# Mutating a minibinder against Maricaulis DinB

The target is the damage-inducible protein DinB from Maricaulis.

Target sequence: MRAHFLQLADYNGWANQRIYAATREIGAEARSRDIGAYFGSLQGTLTHILVADHLWMARLLEQPAPHARLDETPTADFEALWAARREQDAATRAFIAGLDDAAILADFDYKDMGGNPRTLPRRIILTHMFNHATHHRGQAHHQLTQLGLAEPPPLDLPYFVLDLV

Starting binder: QGYENLSDEAFYAFMYFSGMYHGFEDMYEEGHPLFDDEYSDEFLDSMFDFYENADFSDPDFEEKLFKMMDELDEFLEYLKEKK

Co-folded model of the target and the binder:
């Protein structure tokens, strides 16, 4: 159980580094261009993933919500965004590393953004965080193609597991 | 659907297996150079058949899944030595 979520955390960090490196390489104008994406731009898509992760991690750590809205833009600076992504990936892995299997399986009480009490096992919350990140990274991967990158970096799980380029 | 019949361990193993299946299917369809021998063809055929015909109501599904996971681990070791 714990080993599974540590592997997902390691994959998540690996995939984020690849997509962020490609996003830096296409340049500031391209990554900030409003291309009609749900979050406007490629950088907007990556910002949403981070904001969602911040909110979930704050709940799991029983800390105040660091953002008022899911569509908040905490920074327009790409290098600051990437630094915050690296920090969150490390924090997520460290959180999972501090759990045993019993804690991962256990119900967790929290409040949603509307203040409503909720209860979910930590395993479901963690699964949602990684699934949400993978979903939107898929959107970001496609947006790189729309912005003219001929071969966006592969994000398929075997590339991570086999350390392929 | 049918996932509630799986133990938690088997459910997460199958999620990992699903990710490997989709990645290998794309790589194999594209003719990835790692898959250039008879062993790769045989294993991937077996893996794809297992995934595409997965029956969660089968009382032996979890045993079959973990056996397939062992074979996948052997295949991954083979590919790591080959590359």
């Amino acid at each position: 159980m714990r080993a599974h979520f540590l592997q997902l955390a390691d994959y998540n960090g690996w995939a984020n580094q690849r997509i962020y490196a490609a996003t830096r390489e296409i340049g500031a104008e391209a990554r900030s261009r409003d291309i009609g994406a749900y979050f406007g731009s490629l950088q907007g898509t990556l910002t949403h993933i981070l904001v969602a992760d911040h909110l979930w991690m704050a709940r799991l750590l029983e800390q105040p919500a660091p953002h008022a809205r899911l569509d908040e833009t905490p920074t327009a600076d790409f290098e600051a965004l990437w630094a915050a992504r690296r920090e969150q990936d490390a924090a997520t892995r460290a959180f999972i590393a501090g759990l045993d299997d019993a804690a991962i399986l256990a119900d967790f009480d929290y409040k949603d953004m509307g203040g409503n009490p909720r209860t979910l096992p930590r395993r479901i919350i963690l699964t949602h965080m990684f699934n949400h990140a993978t979903h939107h990274r898929g959107q970001a991967h496609h947006q790189l193609t729309q912005l003219g990158l001929a071969e966006p970096p592969p994000l398929d799980l075997p590339y991570f597991v086999l350390d392929l380029v | 659907q049918g996932y509630e019949n799986l133990s938690d361990e088997a459910f997460y193993a199958f999620m990992y297996f699903s990710g490997m299946y989709h990645g290998f299917e794309d790589m194999y369809e594209e003719g990835h150079p790692l898959f250039d021998d008879e062993y790769s063809d045989e294993f991937l055929d077996s893996m794809f058949d297992f995934y595409e015909n997965a029956d969660f109501s089968d009382p032996d599904f979890e045993e079959k899944l973990f056996k397939m996971m062992d074979e996948l681990d052997e295949f991954l070791e083979y590919l790591k030595e080959k590359k």

Nothing here has been measured at the bench: all structures and effects on binding are computed predictions.

## Round 1: M27L+L76M

When M27L+L76M is introduced, the predicted complex is far weaker. In the parent sequence, binder Met27 in helix 1 rests against target Pro158 and Tyr159, while binder Leu76 in helix 3 meets target Val161 and Leu162. The variant cannot be placed reliably on the target, and this round alone cannot divide the blame. Both mutations are dropped.

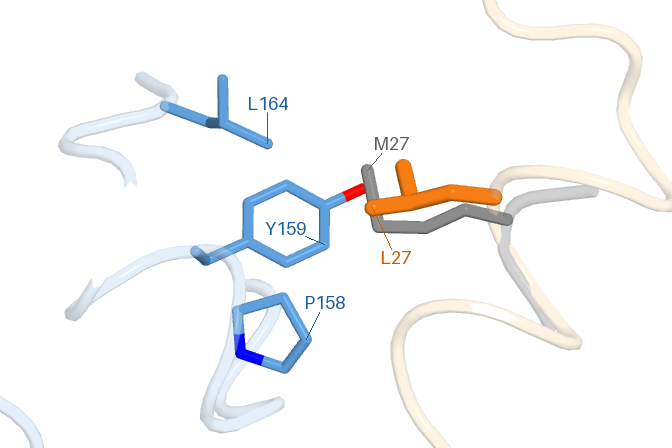
M27L beside target Pro158, Tyr159 and Leu164, with the old side chain in gray, the new one in orange and target residues in blue. Here and below, any dashes link polar atoms that lie close in one sampled model; the text goes by what most predictions agree on, which may be fewer bonds.

## Round 2: Y12L

Swapping in Y12L is expected to leave binding about the same. Binder Tyr12 in helix 1 touches target Met1, His4, Phe5 and Arg123, and leucine keeps all but Arg123. The aromatic ring therefore seems dispensable for simple packing here. With nothing gained, tyrosine stays.

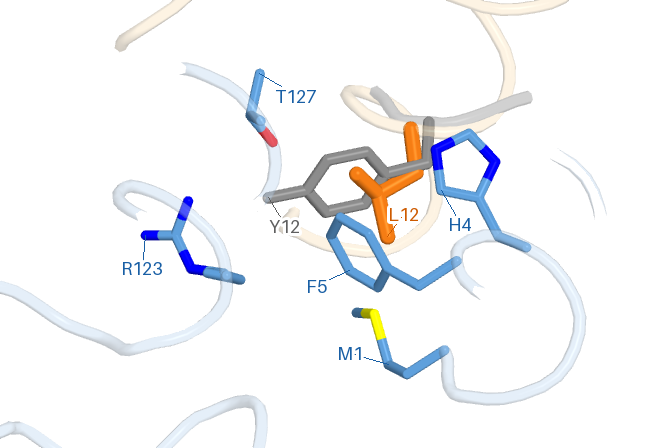
Y12L with target Met1, His4, Phe5, Arg123 and Thr127.

## Round 3: M20R

The M20R variant is predicted to perform far worse than the parent sequence and is discarded. Binder Met20 in helix 1 nestles against target Leu157, Pro158 and Val161, whereas arginine yields no dependable binding mode. The likely cost is burying a charge against nonpolar side chains that cannot compensate for it.

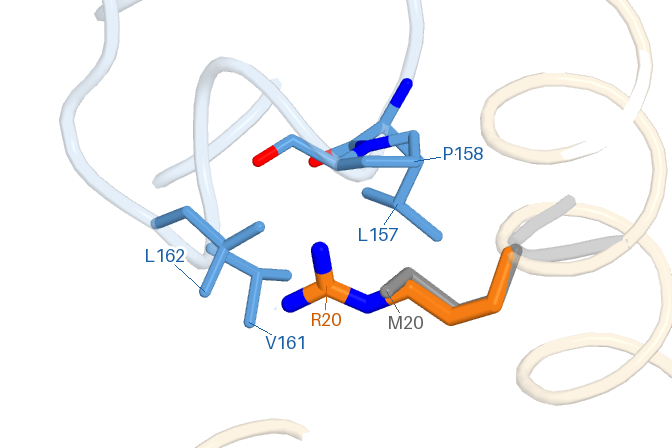
M20R laid onto the parent's pose, with target Leu157, Pro158, Val161 and Leu162.

## Round 4: L76M

With L76M alone, the modelled complex is weaker, so leucine stays. Methionine still reaches target Val161 and Leu162, but binder Lys83 loses its hydrogen bond to the backbone of target Leu162. Perhaps the longer, more flexible side chain shifts the binder's C-terminal end. The loss is smaller than in round 1, suggesting that M27L added to the damage there.

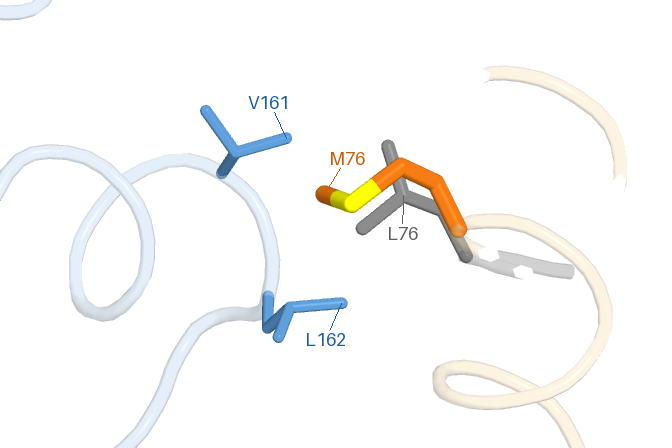
L76M against target Val161 and Leu162.

## Round 5: H32S

Swapping in H32S gives a weaker predicted binder and is not kept. Binder His32 lies in a loop and only grazes target Tyr159 and Leu164. Serine makes no lasting contact, although binder Lys83 now touches target Leu164. These contacts do not readily explain the loss; histidine may help shape the loop.

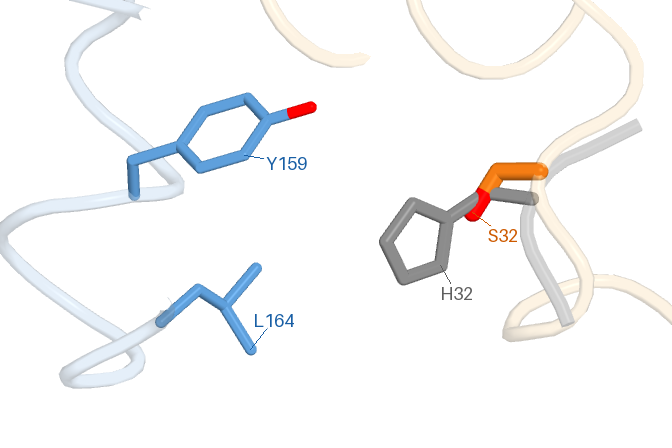
H32S near target Tyr159 and Leu164.

## Round 6: L79F

The L79F variant is computed to bind far worse than the parent sequence. Binder Leu79 in helix 3 leans on target Leu162, while phenylalanine finds no stable contact, possibly because the rigid ring fits poorly. A new hydrogen bond from binder Lys83 to the backbone of target Asp163 does not rescue it, and leucine stays.

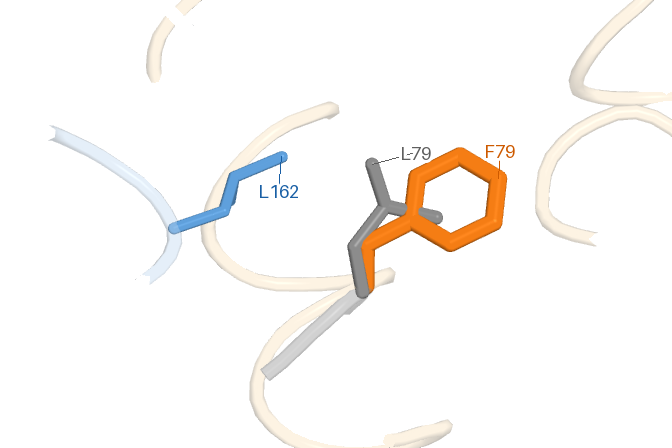
L79F beside target Leu162.

## Round 7: Y12H

When Y12H is introduced, the predicted complex is tighter, and this variant becomes the parent sequence. Histidine keeps tyrosine's contacts with target Met1, His4, Phe5 and Arg123 and adds a hydrogen bond to that arginine. Binder Asp8 also leaves target Met1 to form a salt bridge with target Arg123.

Since leucine made little difference, a smaller side chain alone is probably not the explanation. An unprotonated imidazole nitrogen can accept a hydrogen bond from arginine, and the new polar contacts plausibly supply the gain.

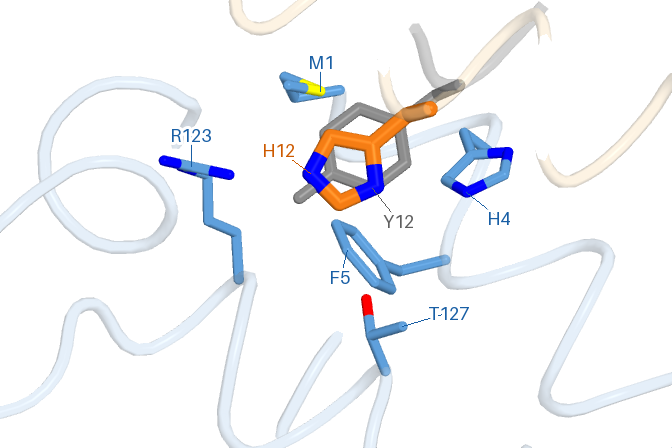
Y12H among target Met1, His4, Phe5, Arg123 and Thr127.

## Round 8: M15F

Swapping in M15F makes a stronger predicted binder and is carried forward. Binder Met15 in helix 1 has no consistent contact with the target, but phenylalanine lies against target Leu8, Thr127 and Asn131. Its broad ring probably covers helical surface that the flexible methionine leaves unused.

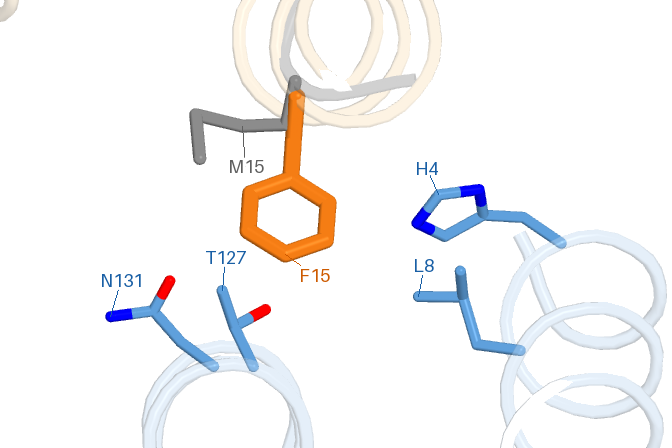
M15F with target His4, Leu8, Thr127 and Asn131.

## Round 9: M20W

The M20W variant is predicted to fare far worse than the parent sequence and is dropped. Methionine's fit against target Leu157, Pro158 and Val161 gives way to a complex too uncertain to interpret. Tryptophan is uncharged, so its failure alongside arginine suggests that this site limits size and shape too.

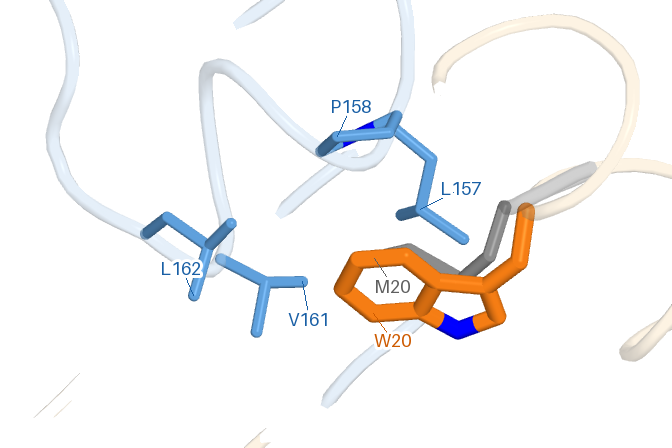
M20W laid onto the parent's pose, with target Leu157, Pro158, Val161 and Leu162.

## Round 10: D8W+L79S

With D8W+L79S, the modelled complex is much weaker, and neither mutation is kept. In helix 1, binder Trp8 retains aspartate's contacts with target Leu105 and Arg123 and adds target Met1, but forfeits the salt bridge. Binder Ser79 still touches target Leu162, with far less nonpolar surface to offer.

Elsewhere, binder His12 loses target Phe5, and binder Leu34 loses target Leu164. Either mutation, or both, could be responsible.

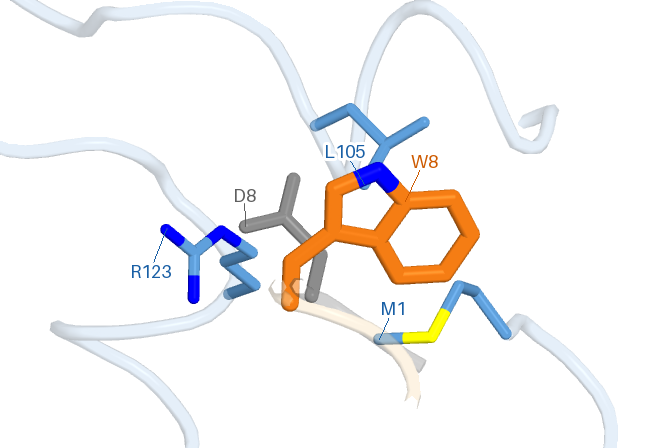
D8W with target Met1, Leu105 and Arg123.

## Round 11: S46E

Swapping in S46E leaves predicted binding essentially unchanged. Binder position 46 is in helix 2, where neither serine nor glutamate holds a contact with the target, which probably explains the indifference. Serine stays.

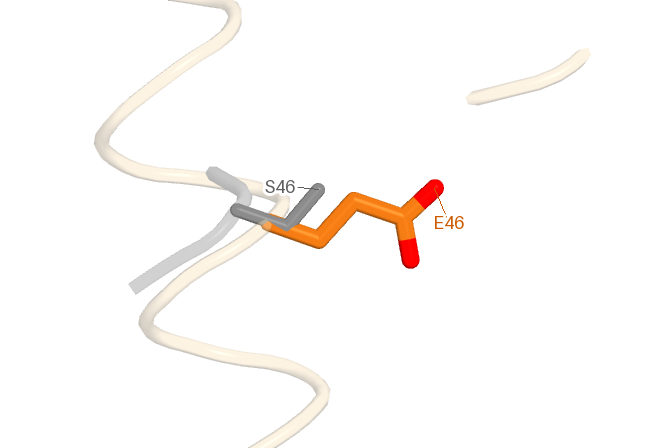
S46E, with no target residue close enough to draw.

## Round 12: L76I

The L76I variant is computed to perform on par with the parent sequence and is not adopted. Isoleucine keeps leucine's contact with target Val161, but both it and binder Lys80 let go of target Leu162. Given the methionine result, a compact, branched side chain may matter more here than any one contact.

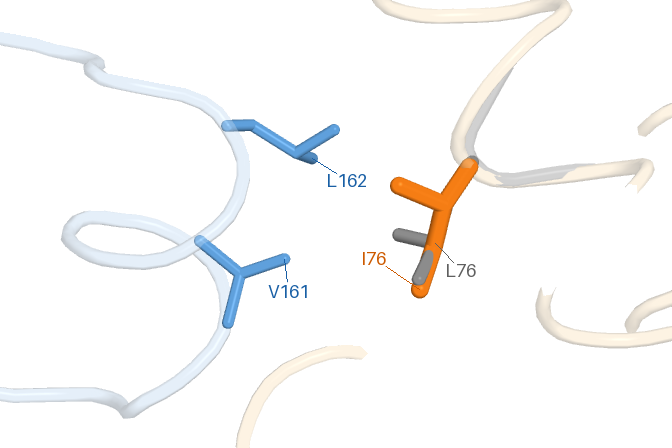
L76I near target Val161 and Leu162.

## Round 13: F15H+G23P

When F15H+G23P is introduced, the predicted complex is far weaker, and the pair is discarded. Binder Phe15 covers target Leu8, Thr127 and Asn131, whereas histidine merely brushes the last of these. Binder Pro23 presses on target Asp156 and Pro158, which glycine only skims. Binder Phe11 also loses target Ile124, and binder Met27 loses target Pro158.

Lost hydrophobic packing and a proline distorting helix 1 are both plausible causes, but neither is tested alone.

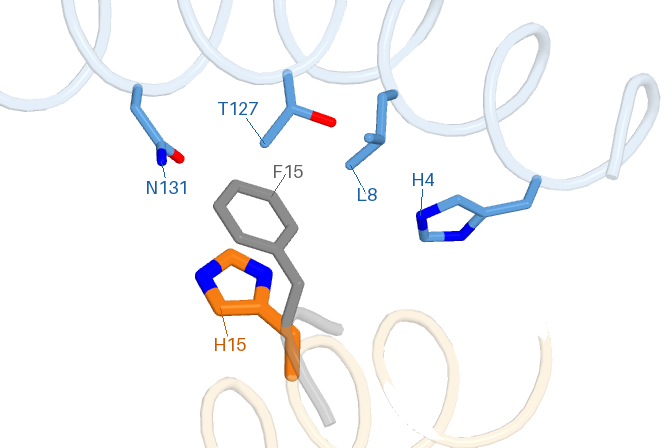
F15H with target His4, Leu8, Thr127 and Asn131.

## Round 14: D8P+G19Y

Swapping in D8P+G19Y yields a stronger predicted binder, and both mutations enter the parent sequence. Binder Gly19 in helix 1 scarcely reaches target Leu157 and Pro158, while tyrosine sits against target Thr134 and Leu157 and hydrogen-bonds to target Asn131. Binder Pro8 stays on target Leu105 and Arg123 without the salt bridge. In addition, binder Glu9 meets target Met1, and binder His12 gains a hydrogen bond to target Thr127.

Tyrosine may fill a gap, and proline is often comfortable near the start of a helix, but the credit belongs to the pair.

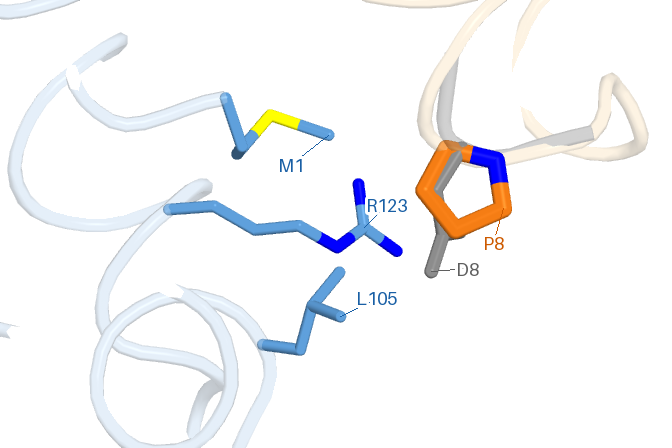
D8P with target Met1, Leu105 and Arg123.

## Round 15: L79F

In this new background, the L79F variant is predicted to perform worse than the parent sequence, so leucine stays. This time the ring keeps leucine's contact with target Leu162 and adds target Leu164. The contacts do not explain the loss, but both attempts suggest that phenylalanine suits this position poorly.

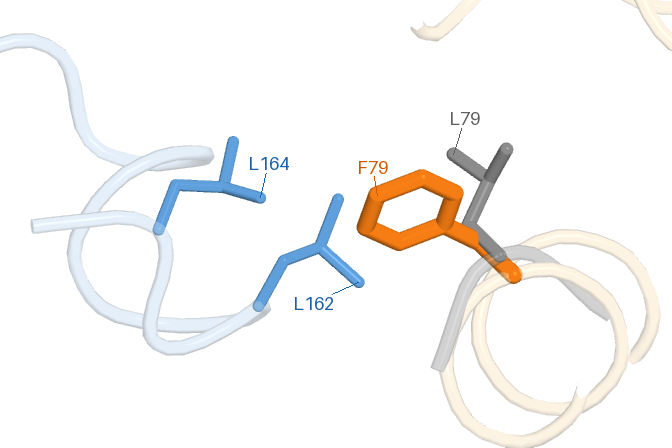
L79F against target Leu162 and Leu164.

## The resulting design

The best design comes from round 14. It carries D8P+Y12H+M15F+G19Y, has a confidently modelled interface and is predicted to bind far better than the starting binder.

Final sequence: QGYENLSPEAFHAFFYFSYMYHGFEDMYEEGHPLFDDEYSDEFLDSMFDFYENADFSDPDFEEKLFKMMDELDEFLEYLKEKK

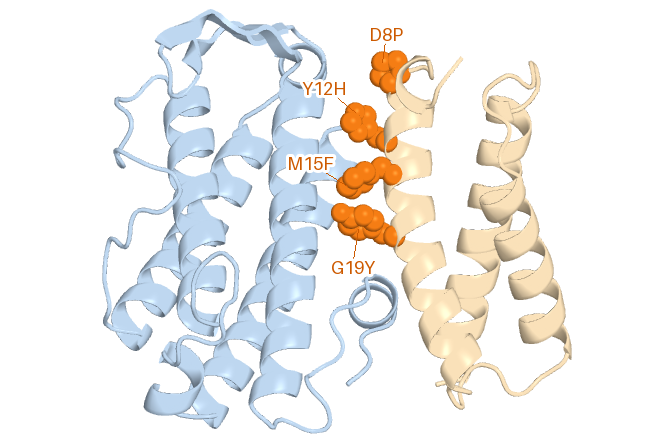
The whole final complex, with the target in pale blue, the binder in pale orange and side chains that differ from the start as orange spheres.

## What this target wants from a binder

The predictions favor an interface carried mainly by binder helix 1. Position 12 does best with histidine, which both packs and hydrogen-bonds at target Arg123. Position 15 favors a nonpolar ring over target Leu8, Thr127 and Asn131. Binder Tyr19, reaching target Asn131, Thr134 and Leu157, is favored together with binder Pro8.

Along the target's largely hydrophobic stretch from Leu157 to Leu164, the predictions favor keeping the binder's Met20, Met27 and Leu79, with leucine or isoleucine at 76. Binder His32 is worth retaining despite its light contact. Binder Phe24, Leu34, Lys80 and Lys83 also engage this stretch but are untested.

In the binder, the predictions argue against arginine or tryptophan at 20, serine at 32, methionine at 76 and phenylalanine at 79, as well as the pairs D8W+L79S and F15H+G23P. Extra bulk seems most useful where helix 1 leaves target surface uncovered, and risky where a side chain already fits.